# Minibinder design against a Haladaptatus DUF7344 protein

The target is a DUF7344 domain-containing protein from Haladaptatus.

Target sequence: MKPVNTVHQPLSVDTACALLAHQHRRVILEHLQKTERGTATLSELTTSIQTQGDEIESAQQGRSVLLHQHLPKLADHGLIDYDHRSETVRYRDDSQIERLLELGRFYK

Starting binder: SLSESELFPRFFAKMLADKYGLSREEKNIIREEMLEIVKKIPLTPENMKEAMKEIEKEAKKLKAQ

Computed backbone of the complex, before any changes:
Amino acid sequence: MKPVNTVHQPLSVDTACALLAHQHRRVILEHLQKTERGTATLSELTTSIQTQGDEIESAQQGRSVLLHQHLPKLADHGLIDYDHRSETVRYRDDSQIERLLELGRFYK
Amino acid sequence: SLSESELFPRFFAKMLADKYGLSREEKNIIREEMLEIVKKIPLTPENMKEAMKEIEKEAKKLKAQ
């Protein structure tokens, strides 16, 4: 188990920019922010990625990039929690991420 | 905390570098060009969108060279 601080540390600007530079991760986080509880199932996020994600051609591809690339990266930086049993993702609010999502809306 | 005039160039340059495979030097060129633009204009949604279009064209040119 990797050591995790019991106090969530702020992301560096460069790390936050790198996380949000990928269009798929912006889709994921925007979806989570729209829910009342900051949660979504893997199935719901797969639909969002399939519909809105650049270069996603199928639900199977969307699910694969979520499970193997994006959710692990977001979880490693403390932005989400993923429960494998319920296949539920929970967003951990972060004001810097919210600012970057607002800025990202100006791109395209 | 960083202002939008400082945060936006870093963020957008990173996005373009990832999208077009820019080198670190090319990314820094784009970041500095965007920084100069946002220092000179009001940061309205319209102005930011125009700046992004202009700098994306520059990123494409850098990759083509």

All structures, and all judgments of whether binding rises, falls or holds, are computed rather than measured.

## 1. Glu4 to Asp

Per the model, replacing binder Glu4 with Asp moves binding upward from the starting design. Glu4, in helix 1, rests against target Leu103, whereas Asp forms a salt bridge with target Arg99. That charge pair probably outweighs the loss of binder Leu2's backbone hydrogen bond to the same arginine. This design becomes the reference, the best so far, on which further replacements are made.

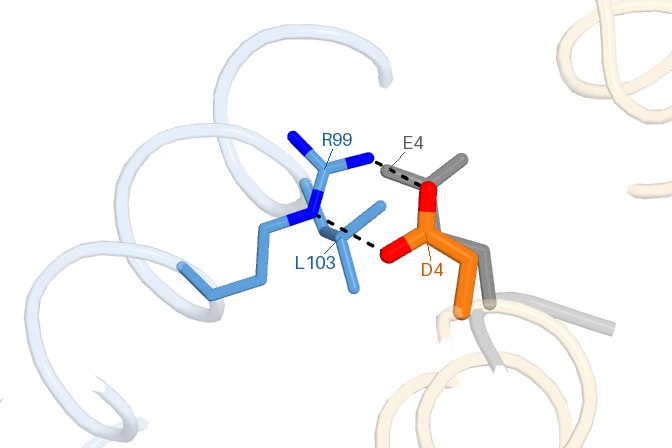
Binder Glu4 to Asp beside Arg99 and Leu103, with the old side chain gray, the new one orange and target residues blue. Only one of the repeated predictions is pictured each time, with dashes for its possible hydrogen bonds; the text counts only contacts that most of the models share.

## 2. Phe11 to Met

The Phe11 to Met variant is predicted to bind far worse than the reference. The helix 1 ring covers a hydrophobic patch of target Cys17, Leu20, Leu100, Leu103 and Gly104. With Met, the binder cannot be placed reliably, perhaps because a flexible, unbranched chain fills this patch poorly. Phe11 stays.

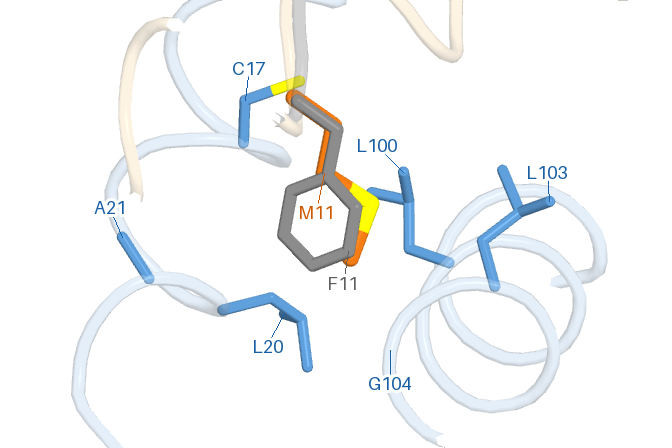
Binder Phe11 to Met, overlaid on the reference pose, near target Cys17, Leu20 and Leu100.

## 3. Leu7 to Tyr, Phe11 to Val, Met15 to Ser, Glu56 to Asp

It would seem that Leu7 to Tyr, Phe11 to Val, Met15 to Ser and Glu56 to Asp together leave predicted affinity far lower. In the reference, Leu7 touches target Val13, Arg99 and Leu100, Phe11 fills the hydrophobic patch, and Met15 and Glu56 both meet target Tyr107. No dependable complex emerges, so the loss cannot be traced to one replacement. None is kept.

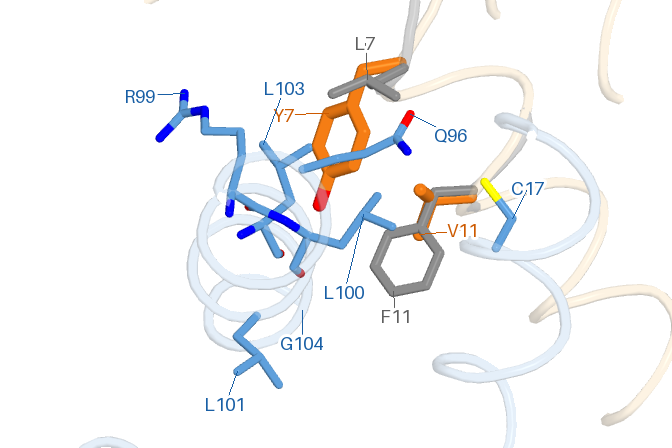
Binder Leu7 to Tyr and Phe11 to Val, overlaid on the reference pose, near target Cys17, Arg99 and Leu100.

## 4. Met48 to Phe

With Met48 to Phe, the modelled binder grips the target worse. Both side chains reach from helix 3 to target Phe106, but other contacts disappear: binder Leu7 with target Leu100, binder Met52 with target Phe106, and binder Glu56's packing against target Tyr107. The rigid ring may shift how the binder sits. The reference is unchanged.

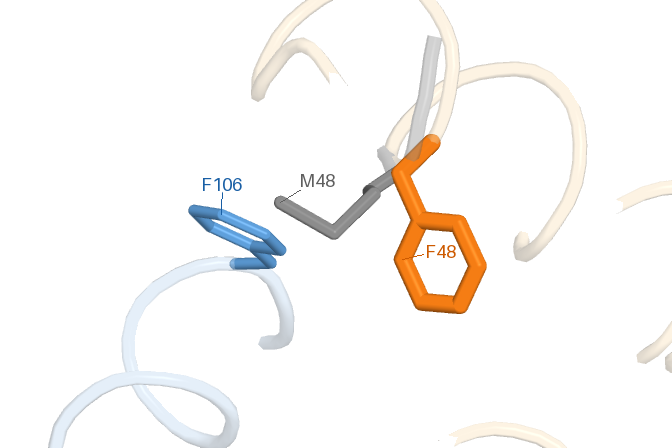
Binder Met48 to Phe beside target Phe106, with the earlier binder overlaid on the new pose.

## 5. Leu2 to Phe

Computed binding after Leu2 to Phe moves downward. Either residue in the binder's N-terminal loop touches target Val13, so the larger ring finds no new partner. The contacts do not explain the decline, and Leu2 stays.

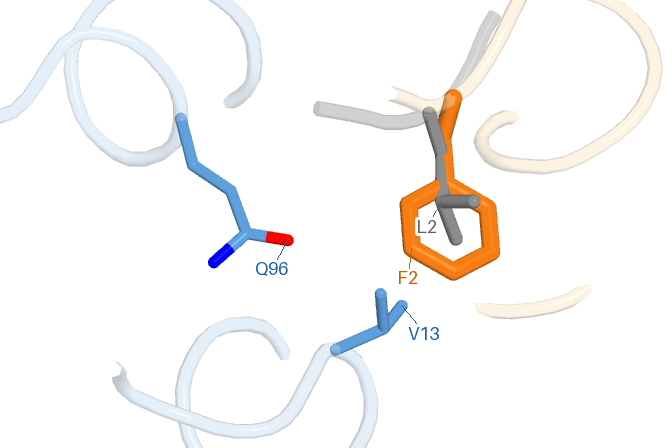
Binder Leu2 to Phe near target Val13 and Gln96.

## 6. Met48 to Lys

The prediction for the Met48 to Lys variant is far better binding. Like Met, Lys lies against target Phe106, but it adds a positive tip that can donate hydrogen bonds and may suit the end of the neighboring target helix.

Binder Phe8 gains target Phe106, binder Phe12 gains target Gly104, and binder Leu2 recovers its backbone bond to target Arg99. Meanwhile, binder Arg10 leaves target Val13, and binder Phe11 leaves target Leu103 and Gly104. The benefit may partly reflect this resettling. This is the new reference.

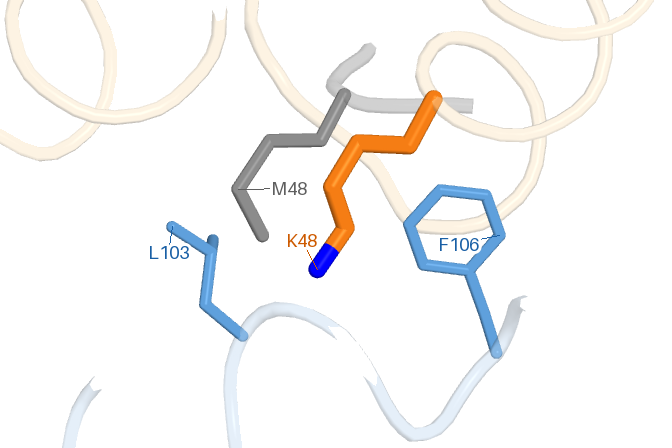
Binder Met48 to Lys beside target Leu103 and Phe106.

## 7. Lys48 to Glu

Lys48 to Glu appears to leave predicted affinity lower. Where Lys lies against target Phe106, Glu only grazes it and target Arg105. Binder Phe8 and Phe12 also lose contacts, although binder Leu16 and Lys19 gain packing on target Tyr107. A shorter, negative side chain seems a poorer match here, even with an arginine nearby. Lys48 stays.

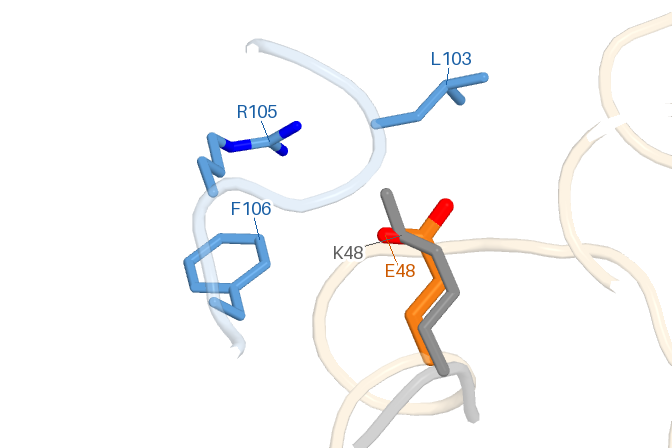
Binder Lys48 to Glu near target Leu103, Arg105 and Phe106.

## 8. Asp4 to Glu, Lys14 to Ser, Asp18 to Glu, Lys48 to Arg

With Asp4 to Glu, Lys14 to Ser, Asp18 to Glu and Lys48 to Arg, the binder is expected to grip about as well as the reference. Glu4 gives up the salt bridge to target Arg99, and Ser14 keeps target Cys17 but loses target Asp14 and Ala18. Glu18 still meets target Ala21 and His22, and Arg48 still meets target Phe106. Gains and losses could be cancelling, and the set is not adopted.

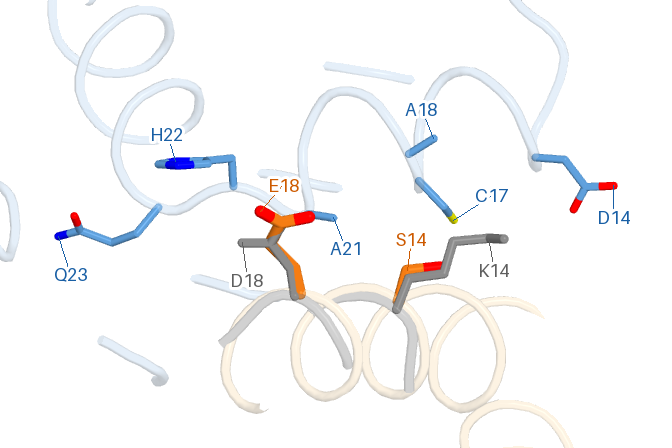
Binder Lys14 to Ser and Asp18 to Glu near target Asp14, Cys17, Ala21 and His22.

## 9. Asp18 to Asn

Per the model, binding after Asp18 to Asn moves neither up nor down. This helix 1 residue keeps its contact with target Ala21 and loses the one with target His22. Neither that contact nor the negative charge seems to contribute much. Asp18 stays.

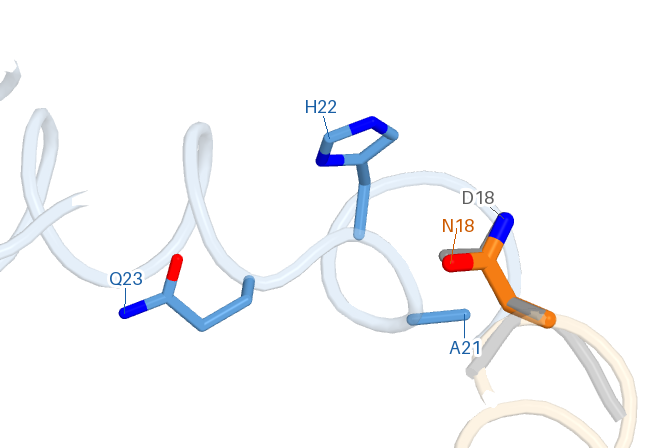
Binder Asp18 to Asn near target Ala21, His22 and Gln23.

## 10. Met15 to Val

The Met15 to Val variant is predicted to bind better. Met reaches from helix 1 to target Arg26 and Tyr107, while Val touches only the tyrosine, and binder Phe12 loses target Leu103. The contacts alone do not account for the gain, though a compact hydrophobic side chain may settle against Tyr107 with less loss of freedom. This design becomes the reference.

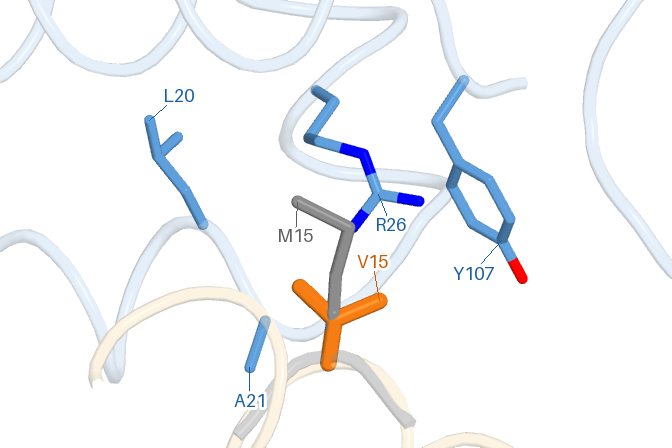
Binder Met15 to Val near target Ala21, Arg26 and Tyr107.

## 11. Phe12 to Asn

It would seem that Phe12 to Asn leaves computed affinity far lower. The helix 1 ring spans target Gly104, Phe106 and Tyr107, whereas Asn contacts only Tyr107, adding a hydrogen bond to it. Binder Lys19 loses its own bond to that tyrosine, binder Lys48 loses one to the backbone of target Leu103, and binder Phe8 leaves target Phe106. Despite extra packing by binder Phe11 and Leu16, a small amide apparently cannot replace the broad nonpolar surface. Phe12 stays.

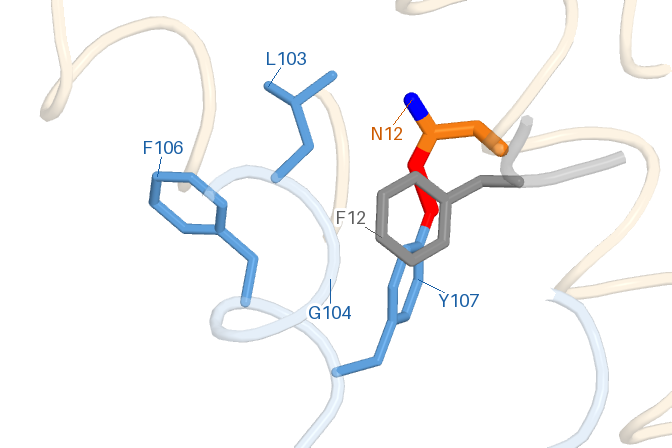
Binder Phe12 to Asn near target Gly104, Phe106 and Tyr107.

## 12. Lys14 to Ala

With Lys14 to Ala, the modelled grip is about the same. Ala keeps target Cys17 and gives up target Ala18. Binder Val15 gains target Arg26, while binder Arg10 loses a salt bridge to target Asp14. The long, charged side chain appears dispensable, but the reference is unchanged.

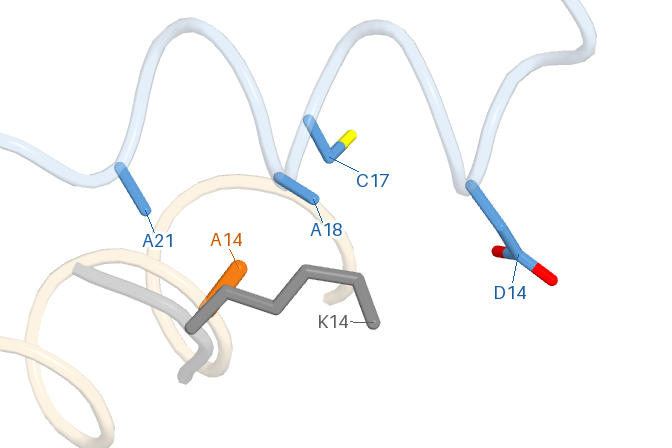
Binder Lys14 to Ala near target Asp14, Cys17 and Ala18.

## 13. Asp18 to Asn

Predicted binding after Asp18 to Asn, now in the presence of Val15, again holds level. This time Asn retains both target Ala21 and His22, reinforcing the impression that charge matters little here. Asp18 remains.

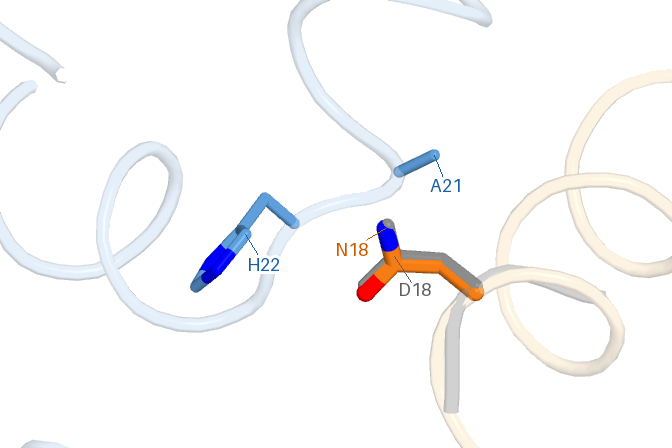
Binder Asp18 to Asn beside target Ala21 and His22.

## 14. Phe8 to Leu

The Phe8 to Leu variant is expected to bind about the same. Phe reaches from helix 1 to target Leu103 and Phe106, while Leu touches only Leu103. Hydrophobic contact with that leucine seems sufficient. The reference keeps Phe8.

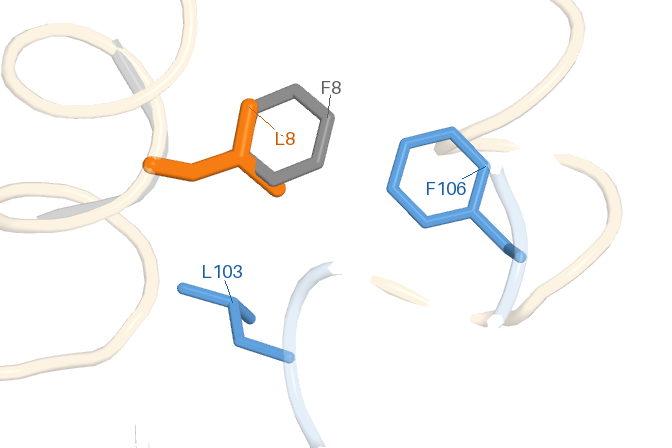
Binder Phe8 to Leu beside target Leu103 and Phe106.

## 15. Asp4 to Trp, Leu7 to Phe, Phe12 to Ile, Lys48 to Arg

Together, Asp4 to Trp, Leu7 to Phe, Phe12 to Ile and Lys48 to Arg appear to leave predicted affinity far lower. In the reference, Asp4 and Leu7 engage target Arg99 and Leu103, while Phe12 and Lys48 meet target Phe106. The variant has no trustworthy bound arrangement. Losing the salt bridge and crowding the target helix are plausible causes, but this design cannot separate them. It is set aside.

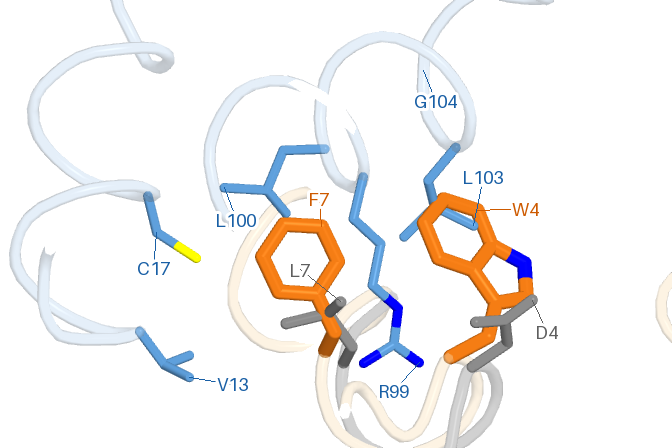
Binder Leu7 to Phe and Asp4 to Trp, overlaid on the reference pose, near target Arg99, Leu100 and Leu103.

## 16. Phe11 to Tyr

With Phe11 to Tyr, the binder's computed grip is about the same. Both rings cover target Cys17, Leu20 and Leu100, so the hydroxyl seems to be accommodated without benefit. Phe11 stays.

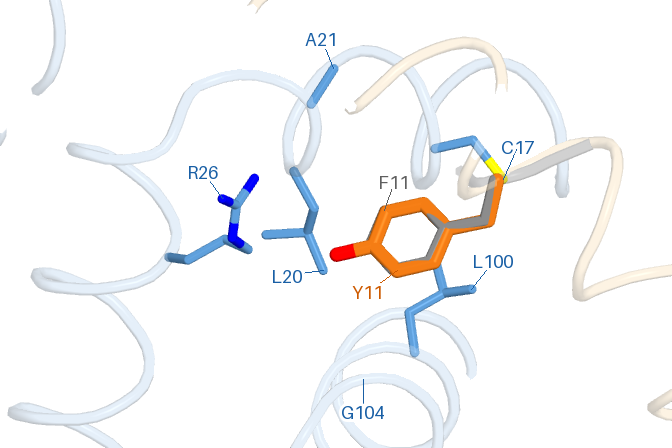
Binder Phe11 to Tyr near target Cys17, Leu20 and Leu100.

## 17. Phe8 to Leu, Phe11 to Leu, Lys14 to Ala, Glu50 to Lys

Per the model, binding after Phe8 to Leu, Phe11 to Leu, Lys14 to Ala and Glu50 to Lys moves upward. Leu11 keeps target Cys17, Leu20 and Leu100, so this patch does not seem to require a ring. Leu8 retains only target Leu103, and Ala14 only target Cys17. Position 50, in helix 3, has no lasting target contact either way.

Binder Leu7 trades target Leu103 for Val13, binder Val15 gains target Arg26, and binder Pro45 gains target Phe106, while binder Phe12 loses target Gly104 and Phe106. The replacements at 8 and 14 are each neutral alone, and the other two are never isolated, so the credit belongs to the set. All four enter the reference.

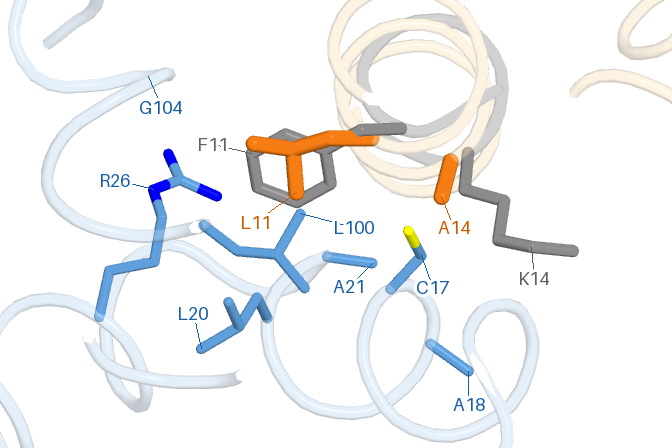
Binder Phe11 to Leu and Lys14 to Ala near target Cys17, Ala18, Leu20 and Leu100.

## 18. Asp4 to Trp

The Asp4 to Trp variant is predicted to bind far worse. Asp pairs with target Arg99 and touches target Leu103, while the Trp variant yields no credible complex. Glu is tolerated without the salt bridge in design 8, so the bulky indole is probably a problem beyond the missing charge. Asp4 stays.

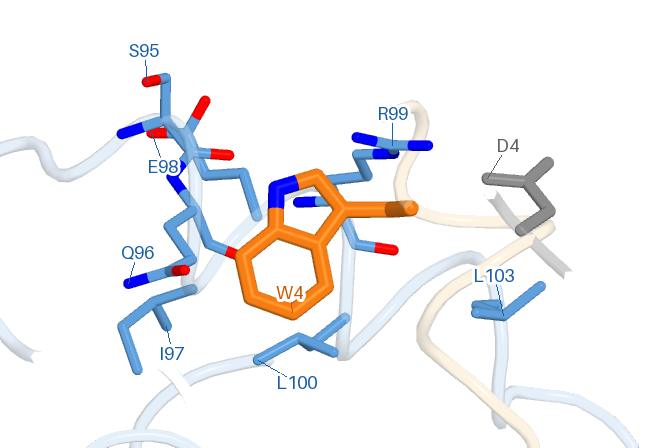
Binder Asp4 to Trp, overlaid on the reference pose, near target Arg99, Leu100 and Leu103.

## What the predictions favor

Design 17 is the best overall, with a confidently modelled interface and far better predicted binding than the start. It carries Asp4, Leu8, Leu11, Ala14, Val15, Lys48 and Lys50.

Final binder: SLSDSELLPRLFAAVLADKYGLSREEKNIIREEMLEIVKKIPLTPENKKKAMKEIEKEAKKLKAQ

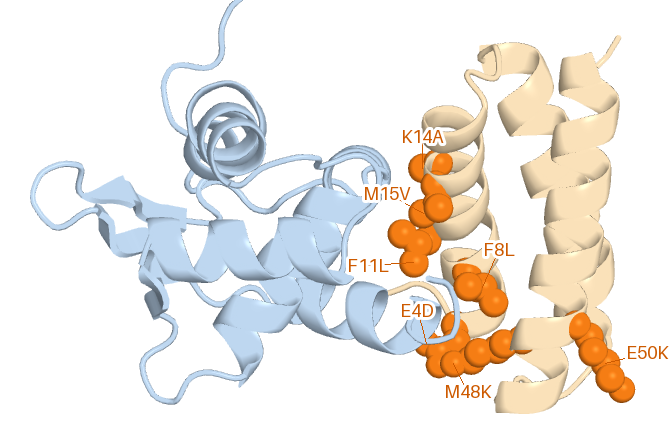
The final complex, with the target pale blue, the binder pale orange and side chains that differ from the start as orange spheres.

Along binder helix 1, the predictions favor hydrophobic cover for target Val13, Cys17, Leu20, Leu100 and Leu103. Leu serves at positions 2 and 7, Leu or Phe at 8, and Phe, Tyr or, in the final combination, Leu at 11. Beside these, short, acidic Asp4 pairs with target Arg99.

Around target Phe106 and Tyr107, they favor aromatic Phe12, compact Val15 and positively charged Lys48. Binder Pro45, Lys49 and Met52 add packing, and binder Lys19 and Glu56 hydrogen-bond to the tyrosine, though none of these five is tested alone. Binder positions 14 and 18 tolerate the small or polar replacements tried.

The predictions argue most strongly against Trp at binder position 4, Met at 11 and Asn at 12, and also against Phe at 2 and Phe or Glu at 48. No replacement that introduces a larger aromatic side chain improves predicted binding.